# Reading an antibody interface with 6-carboxy-5,6,7,8-tetrahydropterin synthase

The target is 6-carboxy-5,6,7,8-tetrahydropterin synthase from Actinomycetota: MRTRVTRSVAFEAAHQLPWHPGTCRRLHGHHYRFEVTVEGPLDENGIVLDFDVLDEVVRREIVERYDHRYLNDLMDNPTAELIAGAAWKQLEAAGLQLAGLRLWETPDSSVELLP

The starting antibody Fv, with heavy (H:) and light (L:) chains each numbered sequentially: VH: QVQLVQSGAEVKKPGSSVKVSCKASGYTLDNFAIHWVRQAPGQGLEWMGIIDFIFGSAYYNQRFKGRVTITADESTSTAYMELSSLRSEDTAVYYCARRDKETNAFAYWGQGTLVTVSS VL: DIVMTQTPLSLSVTPGQPASISCRSSQSVSLSSDNNYLHWYLQKPGQSPQLLIYKASNRFSGVPDRFSGSGSGTDFTLKISRVEAEDVGVYYCMQSLELPFTFGQGTKLEIK

The two are predicted to dock like this:
Amino acid sequence: MRTRVTRSVAFEAAHQLPWHPGTCRRLHGHHYRFEVTVEGPLDENGIVLDFDVLDEVVRREIVERYDHRYLNDLMDNPTAELIAGAAWKQLEAAGLQLAGLRLWETPDSSVELLP
Amino acid sequence: QVQLVQSGAEVKKPGSSVKVSCKASGYTLDNFAIHWVRQAPGQGLEWMGIIDFIFGSAYYNQRFKGRVTITADESTSTAYMELSSLRSEDTAVYYCARRDKETNAFAYWGQGTLVTVSS
Amino acid sequence: DIVMTQTPLSLSVTPGQPASISCRSSQSVSLSSDNNYLHWYLQKPGQSPQLLIYKASNRFSGVPDRFSGSGSGTDFTLKISRVEAEDVGVYYCMQSLELPFTFGQGTKLEIK
Repeated sequence: MRTRVTRSVAFEAAHQLPWHPGTCRRLHGHHYRFEVTVEGPLDENGIVLDFDVLDEVVRREIVERYDHRYLNDLMDNPTAELIAGAAWKQLEAAGLQLAGLRLWETPDSSVELLP
Repeated sequence: QVQLVQSGAEVKKPGSSVKVSCKASGYTLDNFAIHWVRQAPGQGLEWMGIIDFIFGSAYYNQRFKGRVTITADESTSTAYMELSSLRSEDTAVYYCARRDKETNAFAYWGQGTLVTVSS
Repeated sequence: DIVMTQTPLSLSVTPGQPASISCRSSQSVSLSSDNNYLHWYLQKPGQSPQLLIYKASNRFSGVPDRFSGSGSGTDFTLKISRVEAEDVGVYYCMQSLELPFTFGQGTKLEIK
């Protein structure tokens, strides 16, 4: 039996896709939602990872970094895929054993990253 | 401190190809894209394209589309620019550059690689 | 593509005198009056370009106070209050709002 825990966070940010031939080339904003999934064995207390610890790491590495930002200042090409990829690298560097990461750019459009 | 170190100068014949490397060191986890810029002798700077290290996704200046291939090897923190069907007007110094976080500007440049195309 | 036009293309200055370089873009490179995606570089003889001013008016780390930038929208200016011998080289503006990124033609600064 494999055990996973998931934490969801949200933030508001603006971006442009500087290569895009259409309206996405112009400045626009999204309500982004991340789901971060960690997998691992249960520890001595019967948990994979404390939800408060997971919440702190995810908020520090995602929300504090991106919230209320113009994402093109932080990365060269802030597509949903590359935003999620950058978040994956940051969360791994913070010590999380990621089983998945899903980013919603709109309520019904998402990117999912898997190991 | 971010450093970009490029491969050495090359002399090539028309019709051949050249591949220039750019090794990044320093803050590689925070620096996931490399840009390529060239400068013909006595001329200005011309942006060629960009590569990201996460997905290996490249975008090219349309002026070079079909002749330039930009790739990345994340495991070695090295980007490559290959230009094919070389002409004498491709004689230039080829730079790699990386944007500084927050400034949106090229704060980090490689030393440049001279490519000479002659018969 | 956004075309960047520098004037003058060449500038000869007596040491200690001011210099001014203009950069105009074919369309706005600003998201707002204080968020301008226009940068200035100096290329000294035989060297790679080096960043001087980012986002129109901000000096990069280690750049002397005598360099300043201003402007918004489509019109930008780099000023050197007192030109020194070490300032010799070619100055380029660049926009980073849209791909492809584009540079001005360059302004060669020489000492009289």

All structures and outcomes here are computed predictions, and real binding may differ.

## The loops around target Tyr70 and Asp76

Step 1. L:Leu97 in CDR-L3 only grazes target Gln16, Pro18 and Tyr70. What does the replacement L:L97F do?

Result: Predicted affinity is about the same, so the starting sequence remains the working design. The ring merely brushes target Gln16 and Pro18, probably too lightly to matter.

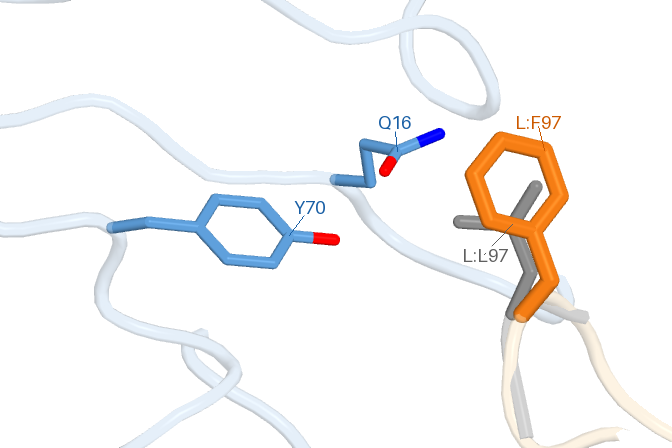
L:L97F, with the old side chain gray, the new one orange, and target Gln16 and Tyr70 blue. Only one of the repeated predictions is pictured each time, with dashes for its possible hydrogen bonds; a bond that most other predictions lack is treated as absent in the text.

Step 2. H:Lys101 in CDR-H3 sits near another positive charge, target Arg65. What if H:K101E reverses its charge?

Result: The replacement is expected to hurt and is dropped. No reliable pose emerges, so contacts cannot explain why.

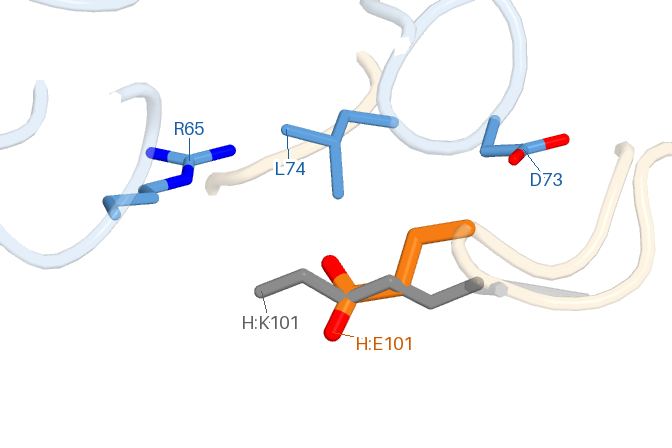
H:K101E beside target Arg65, Asp73 and Leu74.

Step 3. H:His35 in CDR-H1 hydrogen-bonds to target Asp76. How does H:H35E fare?

Result: Predicted affinity falls sharply, and histidine stays. The pose is uncertain, but an acid replacing a hydrogen-bond partner would probably repel the target's aspartate.

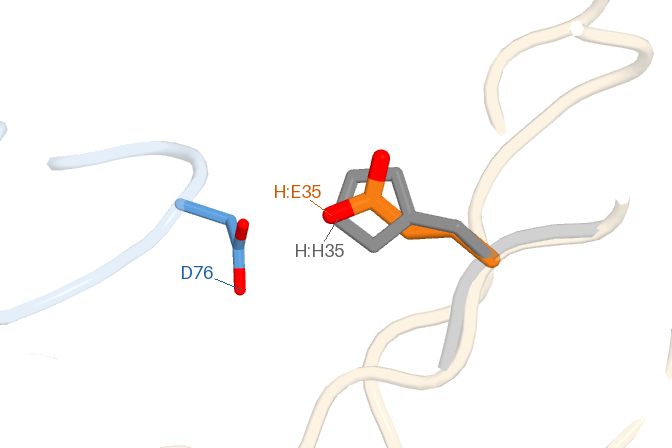
H:H35E laid onto the earlier design's pose, with target Asp76.

Step 4. H:Tyr59 in CDR-H2 rests against target Trp19, and L:Leu31 in CDR-L1 against target Tyr70. What comes of H:Y59F with L:L31S?

Result: The pair is computed to be unfavorable and is set aside. The binder cannot be placed with confidence. Serine may give up useful nonpolar contact, though the missing tyrosine hydroxyl could also matter.

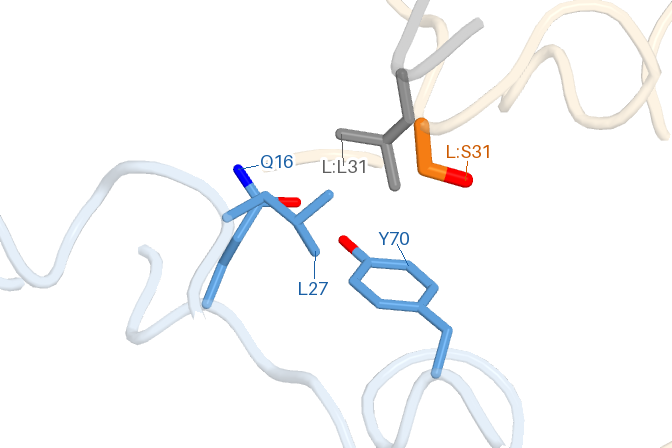
L:L31S with target Gln16, Leu27 and Tyr70.

## Target Trp19 and the heavy-chain contacts

Step 5. L:Leu99 in CDR-L3 lies against target Pro18 and Trp19, sharing a backbone hydrogen bond with the proline. What does L:L99F change?

Result: The modelled interface improves, and L:Phe99 joins the working design. Its partners are unchanged, but an aromatic face plausibly covers the proline and tryptophan rings more fully.

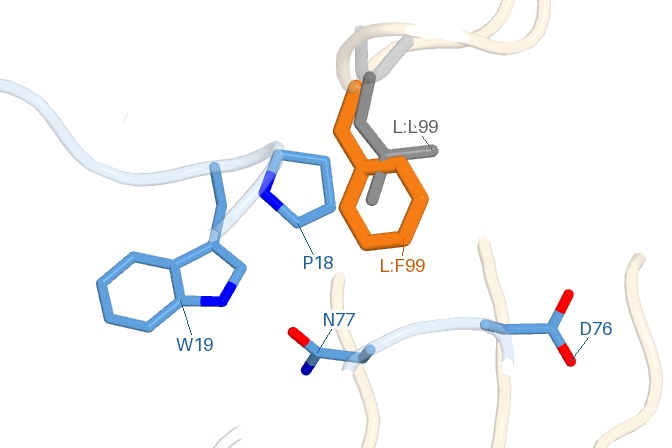
L:L99F with target Pro18, Trp19, Asp76 and Asn77.

Step 6. H:Ile54 in CDR-H2 touches target Gly85, Ala86 and Lys89. H:Arg99 in CDR-H3 forms a salt bridge with target Asp76 and a hydrogen bond to the backbone of target Asn72. What follows from H:I54T with H:R99K?

Result: Predicted affinity falls, and neither is kept. Threonine loses target Ala86, while lysine retains the salt bridge but loses the backbone bond. Either loss could be responsible.

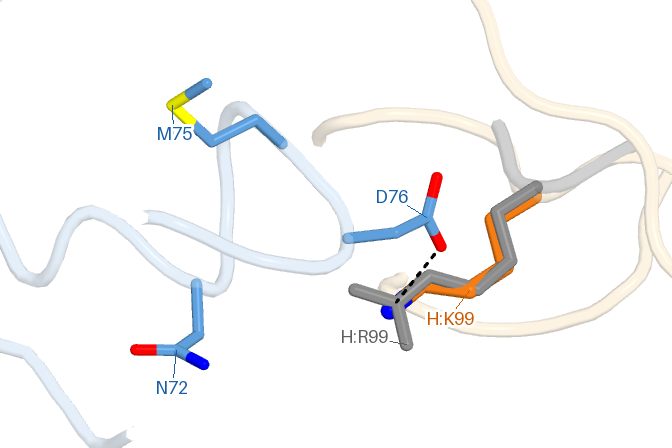
H:R99K with target Asn72, Met75 and Asp76.

Step 7. H:Lys101 still lies near target Arg65. How does H:K101E behave with L:Phe99 present?

Result: Predicted affinity hardly moves, so lysine remains. The glutamate forms a salt bridge with target Arg65 and touches target Leu74. The cost of stripping water from the charges may offset their attraction, though the contacts do not explain the difference from step 2.

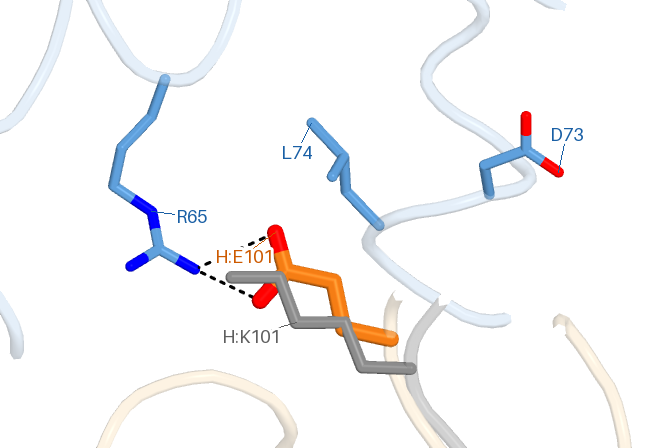
H:K101E with target Arg65, Asp73 and Leu74.

Step 8. In CDR-H2, H:Asp52 meets target Leu82 and H:Tyr59 meets target Trp19. What happens with H:D52R and H:Y59L?

Result: The modelled interface deteriorates severely, and both are discarded. There is no dependable pose to inspect. The long arginine may crowd the site, leucine may cover the tryptophan poorly, or both.

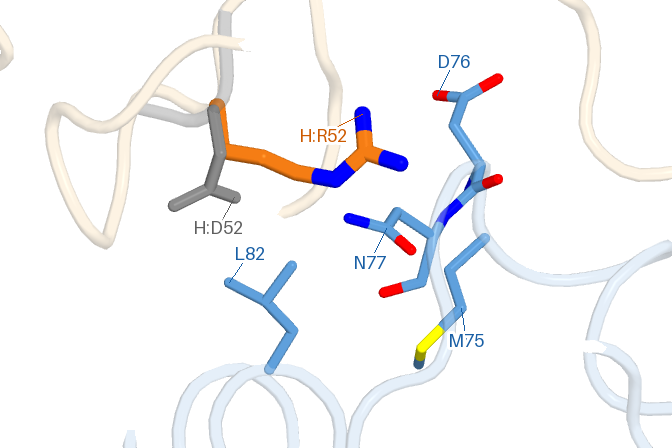
H:D52R laid onto the earlier design's pose, with target Met75, Asp76, Asn77 and Leu82.

## The target's Tyr70 patch and Ala86 helix

Step 9. L:Leu31 leans on target Tyr70. What is the effect of L:L31W?

Result: Predicted affinity rises, and L:Trp31 is carried forward. It keeps target Tyr70 and also reaches target Leu27, probably burying more nonpolar surface.

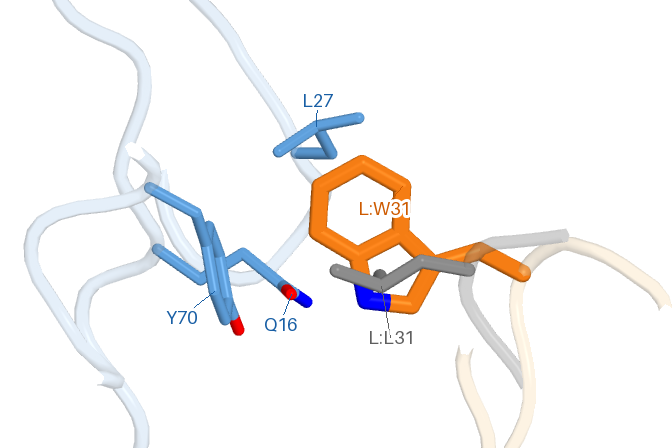
L:L31W with target Gln16, Leu27 and Tyr70.

Step 10. H:Phe32 in CDR-H1 sits against Ala86 and Lys89 on a target helix. How does H:F32R compare?

Result: It is computed to be unfavorable, so phenylalanine stays. Arginine keeps only target Lys89, and H:Leu29 loses touch with target Ala93. A positive group beside lysine is likely a poor substitute for a nonpolar ring.

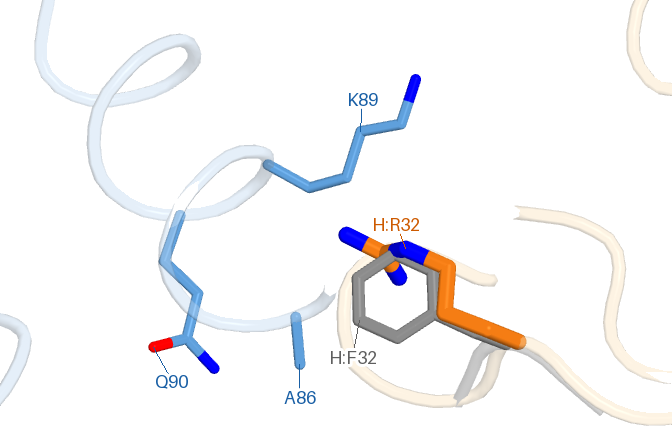
H:F32R with target Ala86, Lys89 and Gln90.

Step 11. H:Arg99 engages target Asn72 and Asp76, while L:Tyr37 in CDR-L1 touches target Tyr70 and hydrogen-bonds to target Asp73. What do H:R99G and L:Y37A do together?

Result: They are expected to hurt greatly and are not adopted. Those interactions vanish, the binder shifts, and H:Asn104 loses its hydrogen bond to target Asp73. One or both of the original side chains probably anchor the pose.

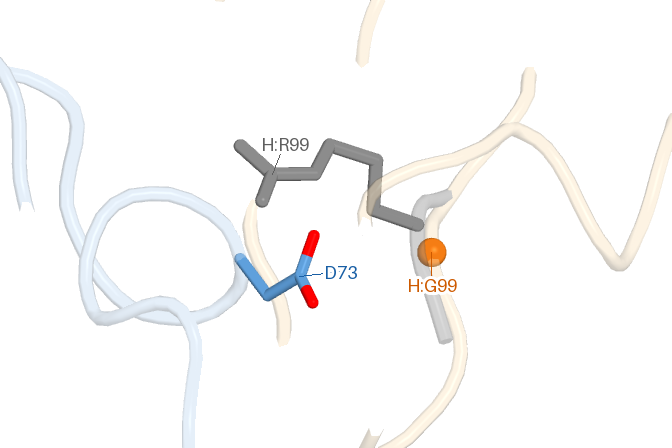
H:R99G near target Asp73, with the old binder laid onto the new pose.

Step 12. H:Phe55 in CDR-H2 contacts target Glu81, Leu82, Gly85 and Leu113. What about H:F55G?

Result: Predicted affinity falls steeply, and the ring is retained. No trustworthy pose is found. Glycine presumably leaves this patch uncovered and may also loosen the loop.

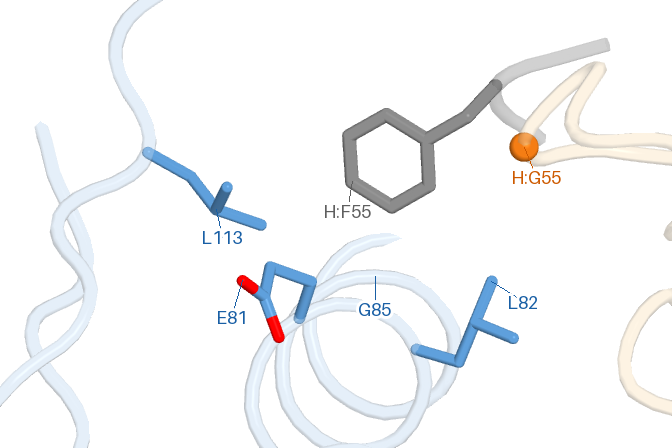
H:F55G laid onto the earlier design's pose, with target Glu81, Leu82, Gly85 and Leu113.

## The surfaces facing CDR-L3 and CDR-H1

Step 13. H:Lys101 touches target Leu74 near target Arg65, and L:Phe99 covers target Pro18 and Trp19. How does H:K101E fare alongside L:F99W?

Result: The combination is computed to be favorable, and both enter the working design. Glutamate pairs with target Arg65, while tryptophan keeps the old contacts and adds target Asn77. H:Arg99 also gains hydrogen bonds to the target backbone at Asp73 and Met75. Steps 2 and 7 hint that tryptophan contributes more, but it is not tested alone.

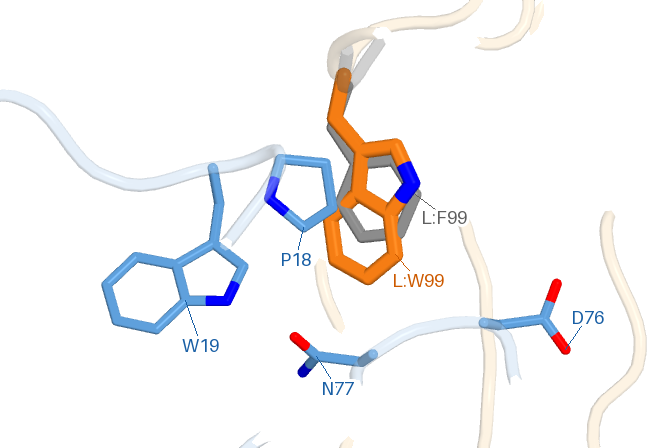
L:F99W with target Pro18, Trp19, Asp76 and Asn77.

Step 14. In CDR-H1, H:Asp30 forms a salt bridge with target Arg65, and H:Asn31 scarcely reaches target Asp76. What comes of H:D30I with H:N31F?

Result: The modelled interface improves, and both are kept. Isoleucine meets target Ala86 and Lys89. Phenylalanine nestles among target Arg65, Met75, Ala86 and Gln90, its backbone hydrogen-bonded to that of target Asp76. Next door, H:Phe32 now faces target Leu74 and Met75. The broader packing seems to outweigh the lost salt bridge, although the credit cannot be divided.

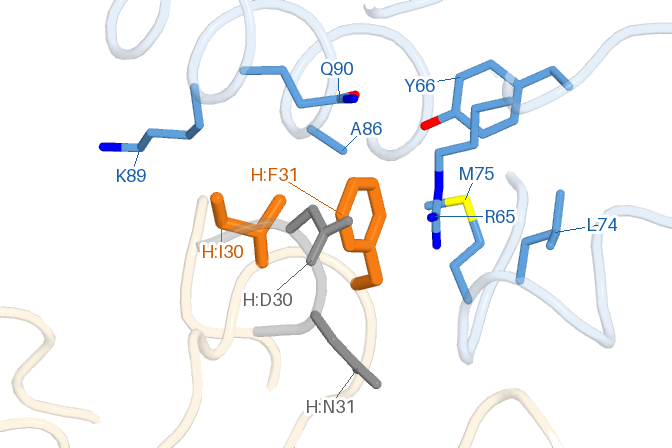
H:N31F and H:D30I with target Arg65, Tyr66, Leu74, Met75, Ala86, Lys89 and Gln90.

Step 15. H:Phe32 rests on target Leu74 and Met75, and L:Trp99 on target Pro18, Trp19 and Asn77. What do H:F32R and L:W99Y bring?

Result: The pair is expected to hurt, leaving the working design unchanged. Arginine gains a salt bridge to target Asp76, and both new residues hydrogen-bond to the target backbone. However, tyrosine misses target Asn77, H:Ile30 loses target Ala86, and H:Phe31 loses target Met75 and its backbone bond. The added polar contacts apparently fail to repay these losses. Step 10 makes arginine a suspect without clearing tyrosine.

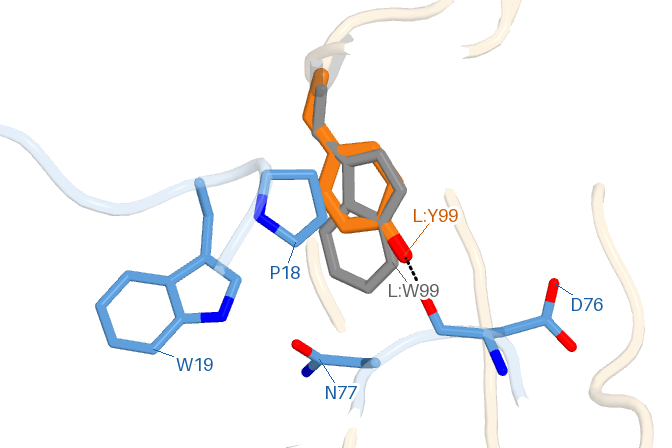
L:W99Y with target Pro18, Trp19, Asp76 and Asn77.

Step 16. L:Glu98 in CDR-L3 forms a salt bridge with target Arg25. What does L:E98R do?

Result: Predicted affinity falls, so glutamate stays. The new side chain still touches target Arg25, but repulsion likely replaces attraction.

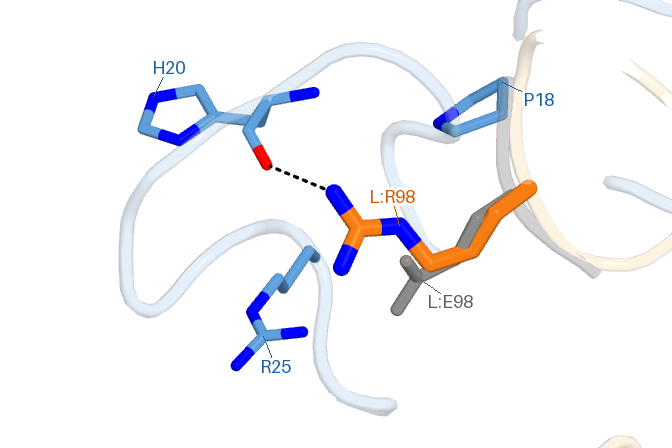
L:E98R with target Pro18, His20 and Arg25.

## The interface as a whole

The best design comes from step 14 and has far higher predicted affinity than the start. It differs from the start by H:D30I, H:N31F, H:K101E, L:L31W and L:L99W.

Its sequence is: VH: QVQLVQSGAEVKKPGSSVKVSCKASGYTLIFFAIHWVRQAPGQGLEWMGIIDFIFGSAYYNQRFKGRVTITADESTSTAYMELSSLRSEDTAVYYCARRDEETNAFAYWGQGTLVTVSS VL: DIVMTQTPLSLSVTPGQPASISCRSSQSVSWSSDNNYLHWYLQKPGQSPQLLIYKASNRFSGVPDRFSGSGSGTDFTLKISRVEAEDVGVYYCMQSLEWPFTFGQGTKLEIK

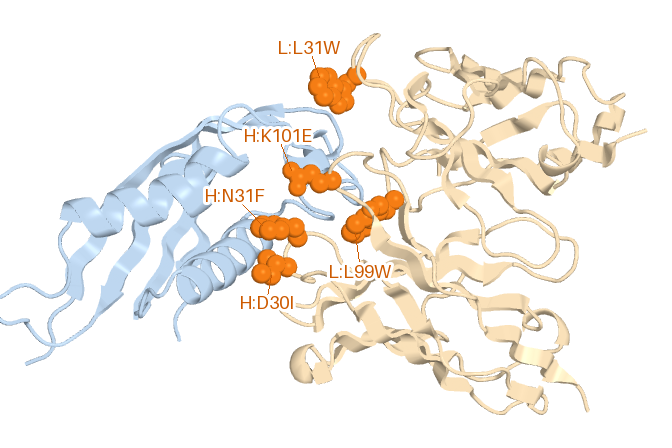
The final complex, with the target pale blue, the binder pale orange and side chains that differ from the start as orange spheres.

The predictions favor a polar center surrounded by broad nonpolar contacts. At the center, target Asp76 pairs with H:His35 and H:Arg99, while target Asp73 is met by L:Tyr37 and the untested H:Asn104 and L:Lys55. Hydrogen-bond donors and positive charges appear to suit these positions.

Around them, the predictions favor aromatic rings: H:Phe55 by target Leu82, L:Trp31 across target Leu27 and Tyr70, and phenylalanine or tryptophan at L:99 over target Pro18 and Trp19. Nonpolar H:Ile30, H:Phe31 and H:Phe32 together cover the target's Met75 region and Ala86 helix. An acid is preferred at L:98, opposite target Arg25, whereas one at H:101 shows no computed benefit alone.

The predictions argue against removing the H:55 ring, putting an acid at H:35, or placing arginine at H:32 or L:98. Paired replacements also counsel caution about shortening H:Arg99 or L:Tyr37 and about altering H:Asp52, H:Ile54 or H:Tyr59. In these models, an added salt bridge is not enough to raise affinity, especially when nearby packing is lost.